# Designing a minibinder for a group 1 truncated hemoglobin

The target is a bacterial group 1 truncated hemoglobin.

Target sequence: MGSAKRAEYEEMGGQVILEHISKVFYDKIYEDPWLKQYFVNVPQEHIERQQVMFMQAALGGENLYCGQTPPAAHKHMYITDDLYRARQVLLDEAFVECNASQNLIEKWLRIDDAFFNRIVKASPQDCQVRYKSDTILDFPRPLH

Starting binder: GPLSPEKEQTLLEMHLIFIHNRGGIGDNPEEAYALAKEILEYWPDAPEVPEAQRLKDEAERKINQ

Backbone model:
């Protein structure tokens, strides 16, 4: 069971394809006038490494992910359905540009979407700071 | 809306990944306990329940040391 999952992970391209997709994806996020506001003071290379380690663990690679769970990492962000979908549009573009296999795309999106109901919020009041000095992030979609 | 069976299974498996990483049980038994307890509460009929129960008990022992 574990070795079959690991073999499938390697067949999908392993760490190399995850690094490529993550770089293209976050290049797009850090240029997006709305999404980039949620990453102020977060170095892009850091978030790329976190994404690779998370997906590596989730897809059957080495489990070296020591970061927060997705709900815990996002509890201070007012993530609406619209913001989530805007992110997923950029991810889909990255999949196409990197020639990701259909199997990888389906598994990656299933993992993302499994957390949808725990990350997307109906109101800013549903957000919580992560620590005393933290702030709630809530940025309206820019006009252009 | 409710998650599909595939997404529910994925979420359960991700809980196990979070519990089992190198920083999980050994470094943060309170978080490991909470994650294991969620498995038992949300998926009480899953075949993973015996593993989740064992992990919850292990975390509880570390908390009480």
């Amino acid at each position: 069971m574990g070795s079959a999952k690991r073999a499938e992970y390697e067949e999908m391209g392993g760490q190399v394809i995850l690094e490529h997709i993550s770089k293209v994806f976050y290049d797009k996020i850090y240029e997006d006038p709305w999404l980039k506001q949620y990453f102020v003071n977060v170095p892009q290379e850091h978030i790329e490494r976190q994404q690779v380690m998370f997906m590596q663990a989730a897809l059957g690679g080495e489990n070296l992910y020591c970061g927060q769970t997705p709900p815990a990492a996002h509890k201070h962000m007012y993530i609406t359905d619209d913001l989530y979908r805007a992110r997923q549009v950029l991810l889909d573009e990255a999949f196409v540009e990197c020639n990701a296999s259909q199997n990888l795309i389906e598994k990656w999106l299933r993992i993302d979407d499994a957390f949808f109901n725990r990350i997307v919020k109906a109101s800013p009041q549903d957000c919580q700071v992560r620590y005393k000095s933290d702030t709630i992030l809530d940025f309206p979609r820019p006009l252009h | 809306g409710p998650l599909s069976p595939e997404k529910e299974q994925t979420l359960l498996e991700m809980h196990l990944i979070f519990i089992h990483n190198r920083g999980g049980i050994g470094d943060n038994p309170e978080e490991a306990y909470a994650l294991a307890k969620e498995i038992l509460e949300y998926w009480p009929d899953a075949p993973e329940v015996p593993e989740a129960q064992r992990l919850k008990d292990e975390a509880e022992r570390k908390i009480n040391q």

All structures and binding effects described here are computed predictions, not experimental measurements.

## Design 1: F18→L, H20→Y, N21→D

In the binder's first helix, F18 nestles among target F54, Y65, T69, P70 and F115, while H20 and N21 graze the target loop around N63. The calculation strongly disfavors the triple mutation, and no reliable bound arrangement emerges. Losing the aromatic ring may matter, but the mutations cannot be separated. The starting binder remains the incumbent, the best design so far.

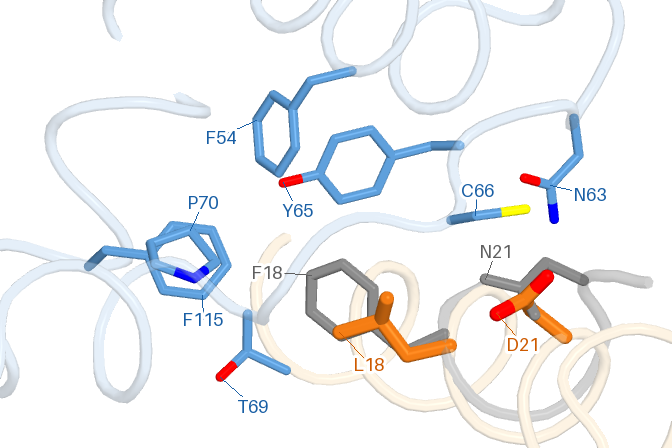
F18→L and N21→D overlaid on the earlier pose near target F54, Y65 and F115, with old side chains gray, new ones orange and target residues blue. These views use one predicted model apiece and draw its polar contacts as dashes; the text goes by what most predictions agree on, which may be fewer bonds.

## Design 2: Y42→R

Y42, in the binder's second helix, rests against target R118. Arginine is favored and joins the incumbent. It places like charges close together, and binder G1 loses its backbone hydrogen bond to target N117, so the contacts do not explain the gain.

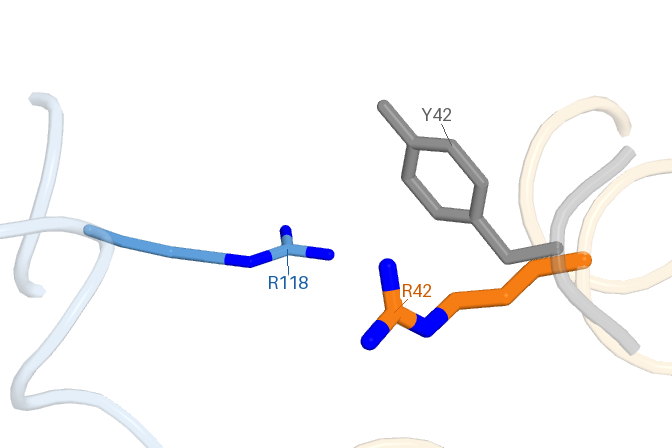
Y42→R beside target R118.

## Design 3: I25→P

Binder loop residue I25 has no lasting target contact. Proline is strongly disfavored and is dropped. It makes no steady contact either, but binder N21 and R22 gain hydrogen bonds, while I17 loses its backbone bond to target N63 and T10 leaves target A114. A stiffer loop may shift the binder's seating.

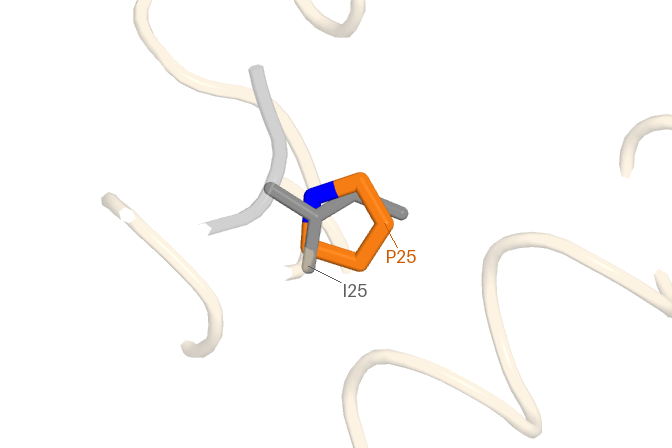
I25→P, with the old binder overlaid on the new pose.

## Design 4: E31→P

E31, in the binder's second helix, only brushes target T69. The calculation is indifferent to proline, and the incumbent stands. The faint contact disappears, suggesting that it contributes little.

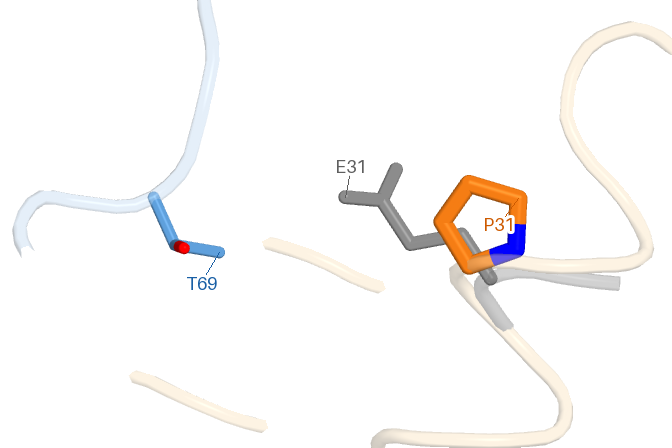
E31→P near target T69.

## Design 5: E38→M

Also in the second helix, E38 forms a salt bridge with target R118. Methionine is heavily disfavored, so glutamate stays. The neutral side chain finds no stable partner, probably giving up the bridge with nothing in return.

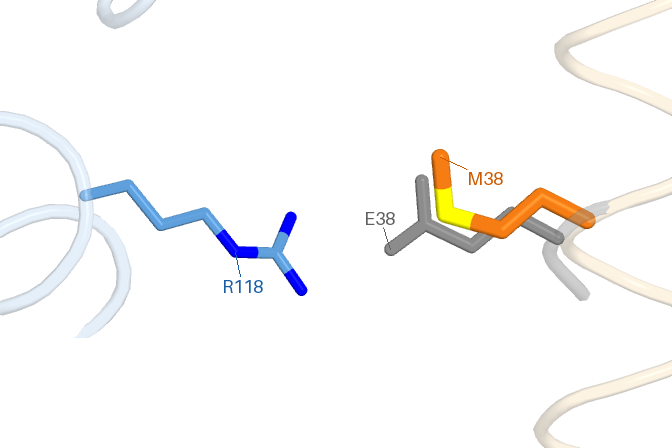
E38→M near target R118.

## Design 6: M14→Y

M14, in the first helix, lies against target F54, A58 and F115. The calculation disfavors tyrosine, and M14 is kept. The ring retains these neighbors, reaches target I111 and hydrogen-bonds to the F54 backbone. Binder N21 and R22 also gain bonds, but I17 loses its bond to target N63. Flexible methionine may fit this hydrophobic patch with less disturbance.

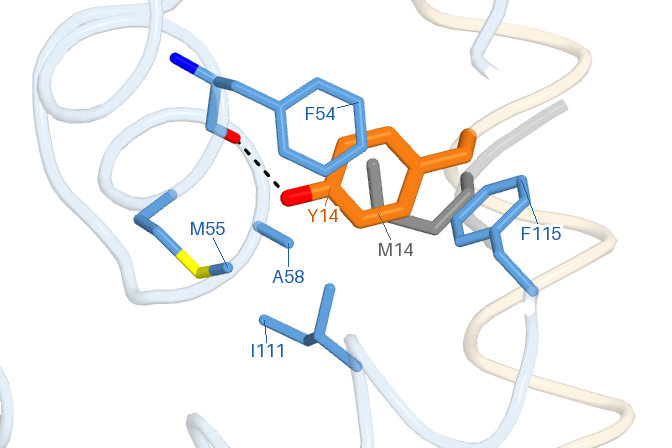
M14→Y among target F54, A58, I111 and F115.

## Design 7: K7→Y

K7, early in the first helix, touches target D113 and A114 and forms a salt bridge with D113. Tyrosine is disfavored and is not adopted. It leans on target R110 and D113, without the bridge or the A114 contact. A bulky ring may suit this spot poorly.

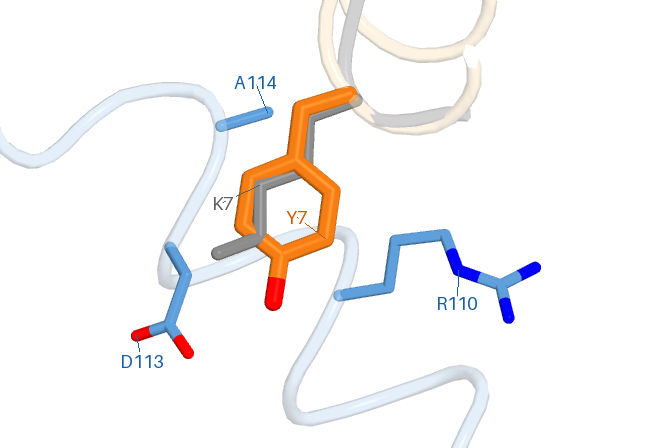
K7→Y beside target R110, D113 and A114.

## Design 8: T10→I

One turn along, binder T10 meets target R110, I111 and A114. The calculation disfavors isoleucine, leaving threonine in place. The neighbors are unchanged, so the contacts offer no clear reason.

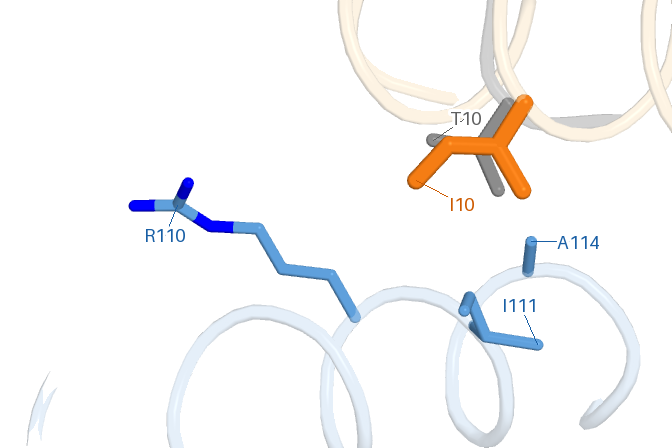
T10→I against target R110, I111 and A114.

## Design 9: N21→F

Binder N21 skims target N63, Y65 and C66. Phenylalanine is strongly disfavored and is discarded. It settles against Y65, but binder F18 loses that same partner and K7 loses target A114. The new ring may compete with F18.

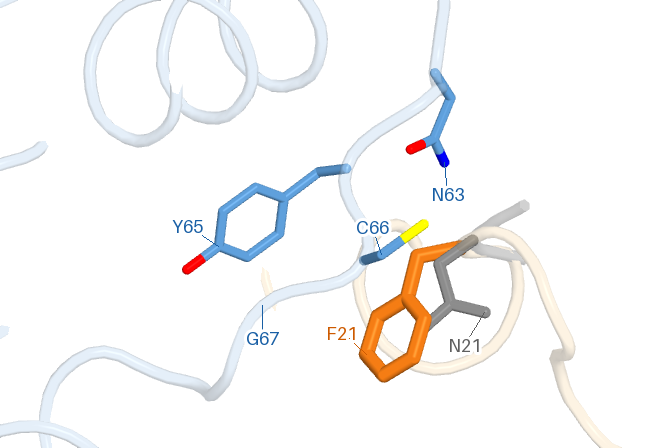
N21→F beside target N63, Y65, C66 and G67.

## Design 10: G1→R, G23→L, D27→N

None of these binder residues holds a steady contact: G1 is at the N-terminus, G23 in the first helix and D27 in the following loop. The combination is favored and becomes the incumbent.

Of the new residues, only R1 reaches the target, grazing N117. Binder N21 now hydrogen-bonds to the backbone of target N63 and Y65, and R22 to that of Y65, while L3 and K7 leave target A114. Better seating on the target loop may help, but no single mutation can be credited.

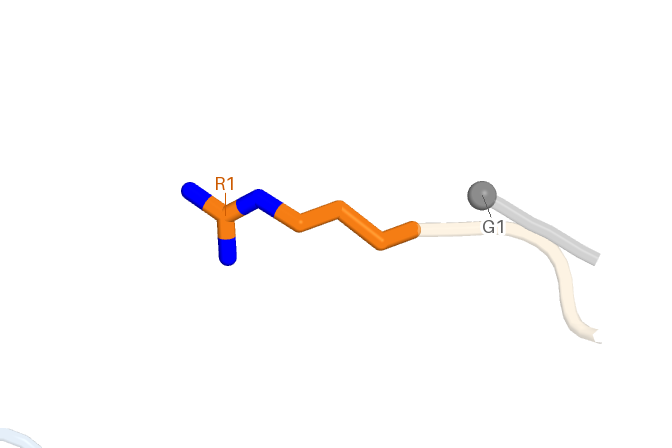
G1→R, with no target residue close enough to draw.

## Design 11: K7→S

Binder K7 now rests against target D113. The calculation favors serine, which is carried forward. Its hydroxyl hydrogen-bonds to D113, while binder R1 gains a salt bridge with D113 and contact with target F116. Binder L11 reaches target A114, though R22 loses target C66. The short side chain plausibly makes room for R1.

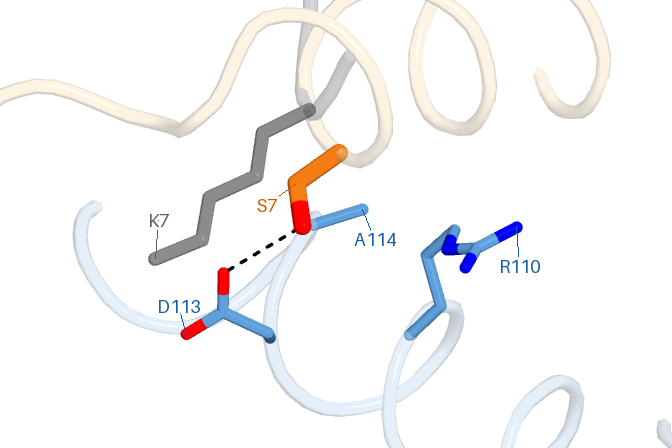
K7→S near target R110, D113 and A114.

## Design 12: T10→S, F18→I, R22→H

Binder T10 touches target R110, I111 and A114, F18 occupies its site among target F54, Y65, T69, P70 and F115, and R22 hydrogen-bonds to the backbone of target Y65 and G67. This set is strongly disfavored, and the incumbent holds.

S10 keeps only R110, I18 keeps only T69, and H22 merely grazes G67. New bonds from binder H15 to target R118 and from N21 to target N63 come with lost backbone bonds at N63. The smaller side chains probably leave the interface underfilled, though their individual costs are unknown.

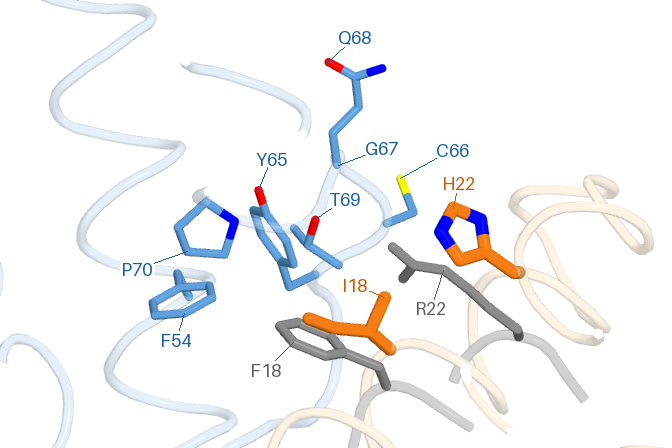
F18→I and R22→H near target F54 and residues Y65 through P70.

## Design 13: S7→P, I17→V, R42→I

Binder S7 hydrogen-bonds to target D113, I17 contacts target A57 and A58, and R42 sits near target R118. The calculation rates the combination about level with the incumbent, which is retained.

P7 touches A114, V17 keeps A57 and its backbone bond to target N63, and I42 brushes R118. Binder R1 trades target F116 and N117 for R85 and L109. Gains and losses may cancel.

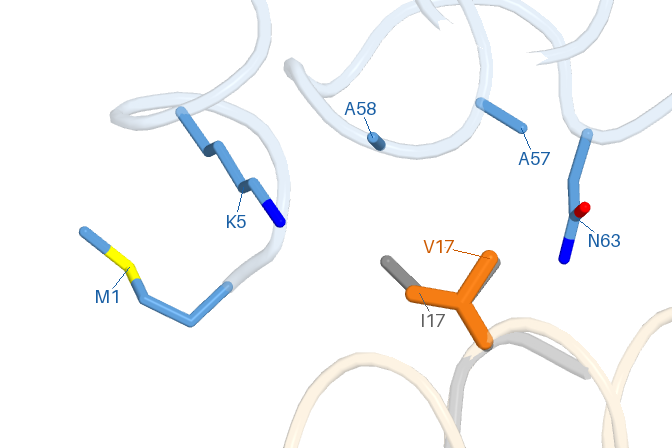
I17→V near target A57, A58 and N63.

## Design 14: S7→V

This mutation alters only binder S7, the hydrogen-bond partner of target D113. Valine is neither favored nor disfavored, so serine stays. V7 contacts target D113 and A114, and binder E6 gains a salt bridge with target R110, while T10 and L11 shed contacts. Small size may matter more here than the hydroxyl.

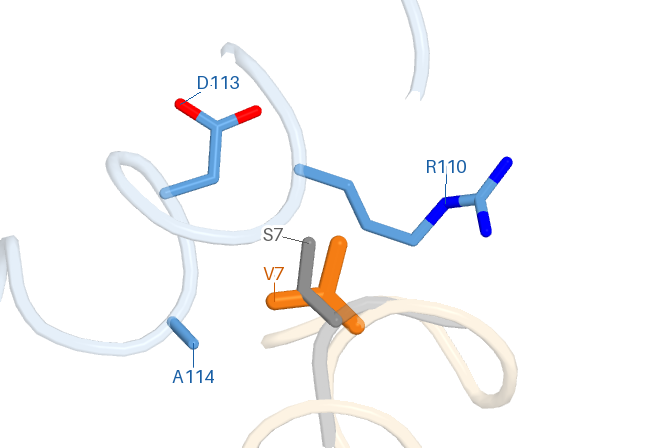
S7→V beside target R110, D113 and A114.

## Design 15: N21→Q

Binder N21 hydrogen-bonds to the backbone of target N63 and Y65. Glutamine is disfavored and is set aside. It touches both residues and bonds to N63, but the backbone bonds vanish, as does that of binder R22 to Y65. The longer amide probably overshoots the geometry asparagine fits.

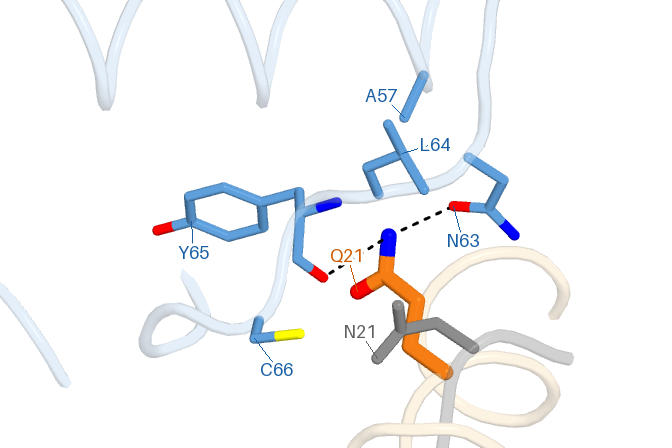
N21→Q alongside target N63, L64, Y65 and C66.

## Design 16: E6→A, I25→P, N27→D

Binder E6, in the first helix, touches target R110, I25 now contacts target L64, and N27 has no steady partner. The calculation finds little difference, and the incumbent is unchanged. A6 and P25 preserve those contacts, and D27 adds none. The earlier penalty for P25 thus appears to depend on the surrounding sequence.

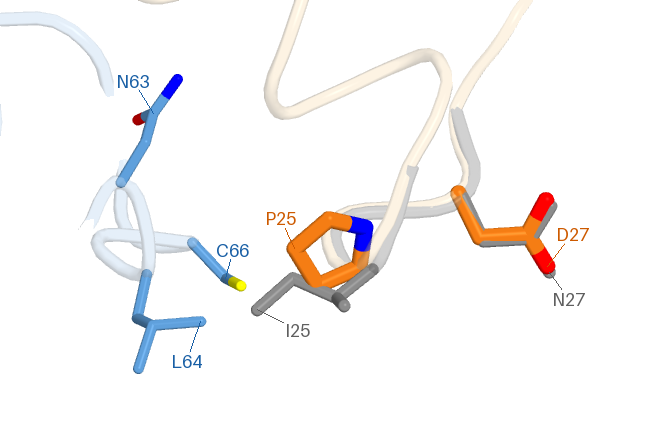
I25→P and N27→D near target N63, L64 and C66.

## Design 17: E38→F

Binder E38 still forms its salt bridge with target R118. Phenylalanine comes out roughly even and is not adopted. Its ring lies against R118, and binder H15 gains a hydrogen bond there, while L11 loses R118 and F18 loses target Y65. An aromatic face may replace the bridge through a cation–π interaction, which methionine cannot offer.

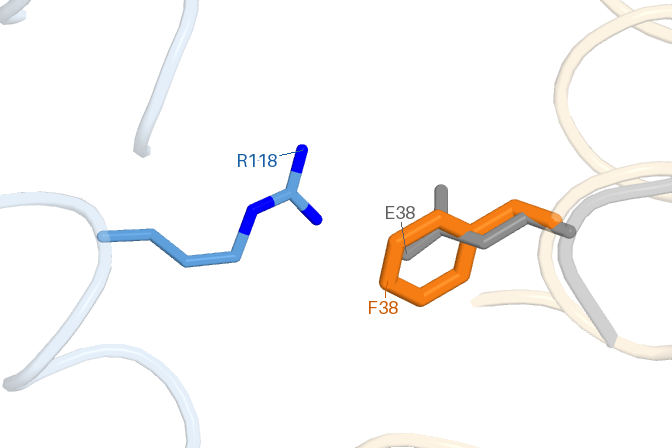
E38→F against target R118.

## The resulting binder

Design 11 is the best overall, carrying G1→R, K7→S, G23→L, D27→N and Y42→R. The calculation strongly favors it over the start and predicts its interface with confidence.

Final sequence: RPLSPESEQTLLEMHLIFIHNRLGIGNNPEEAYALAKEILERWPDAPEVPEAQRLKDEAERKINQ

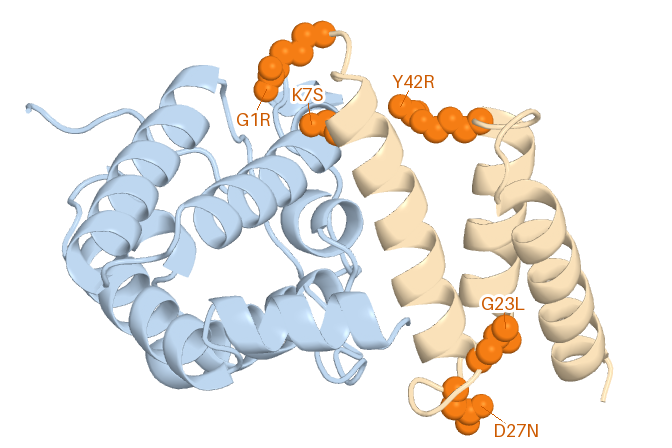
The final complex, with the target pale blue, the binder pale orange and side chains that differ from the start as orange spheres.

## What this target wants

The predictions favor a first helix that presents T10, L11, M14, I17 and F18 to the largely hydrophobic surface around target F54, A57, A58, I111, A114 and F115. Threonine is preferred to isoleucine at binder position 10, and methionine to tyrosine at 14. Both designs replacing F18 fare badly, although each includes other mutations.

At the target loop, the predictions favor binder N21, whose short amide bonds to the backbone, with R22 bonding alongside. Near target D113, they favor a small residue at binder position 7, serine or valine, with R1 within reach of the aspartate. Facing target R118, binder position 38 does well with glutamate or phenylalanine, and position 42 prefers arginine to tyrosine for unclear reasons.

The calculations advise against tyrosine at binder position 7, larger residues at 21 and methionine at 38. Proline at 25 is risky, and extra contacts alone do not ensure better predicted binding.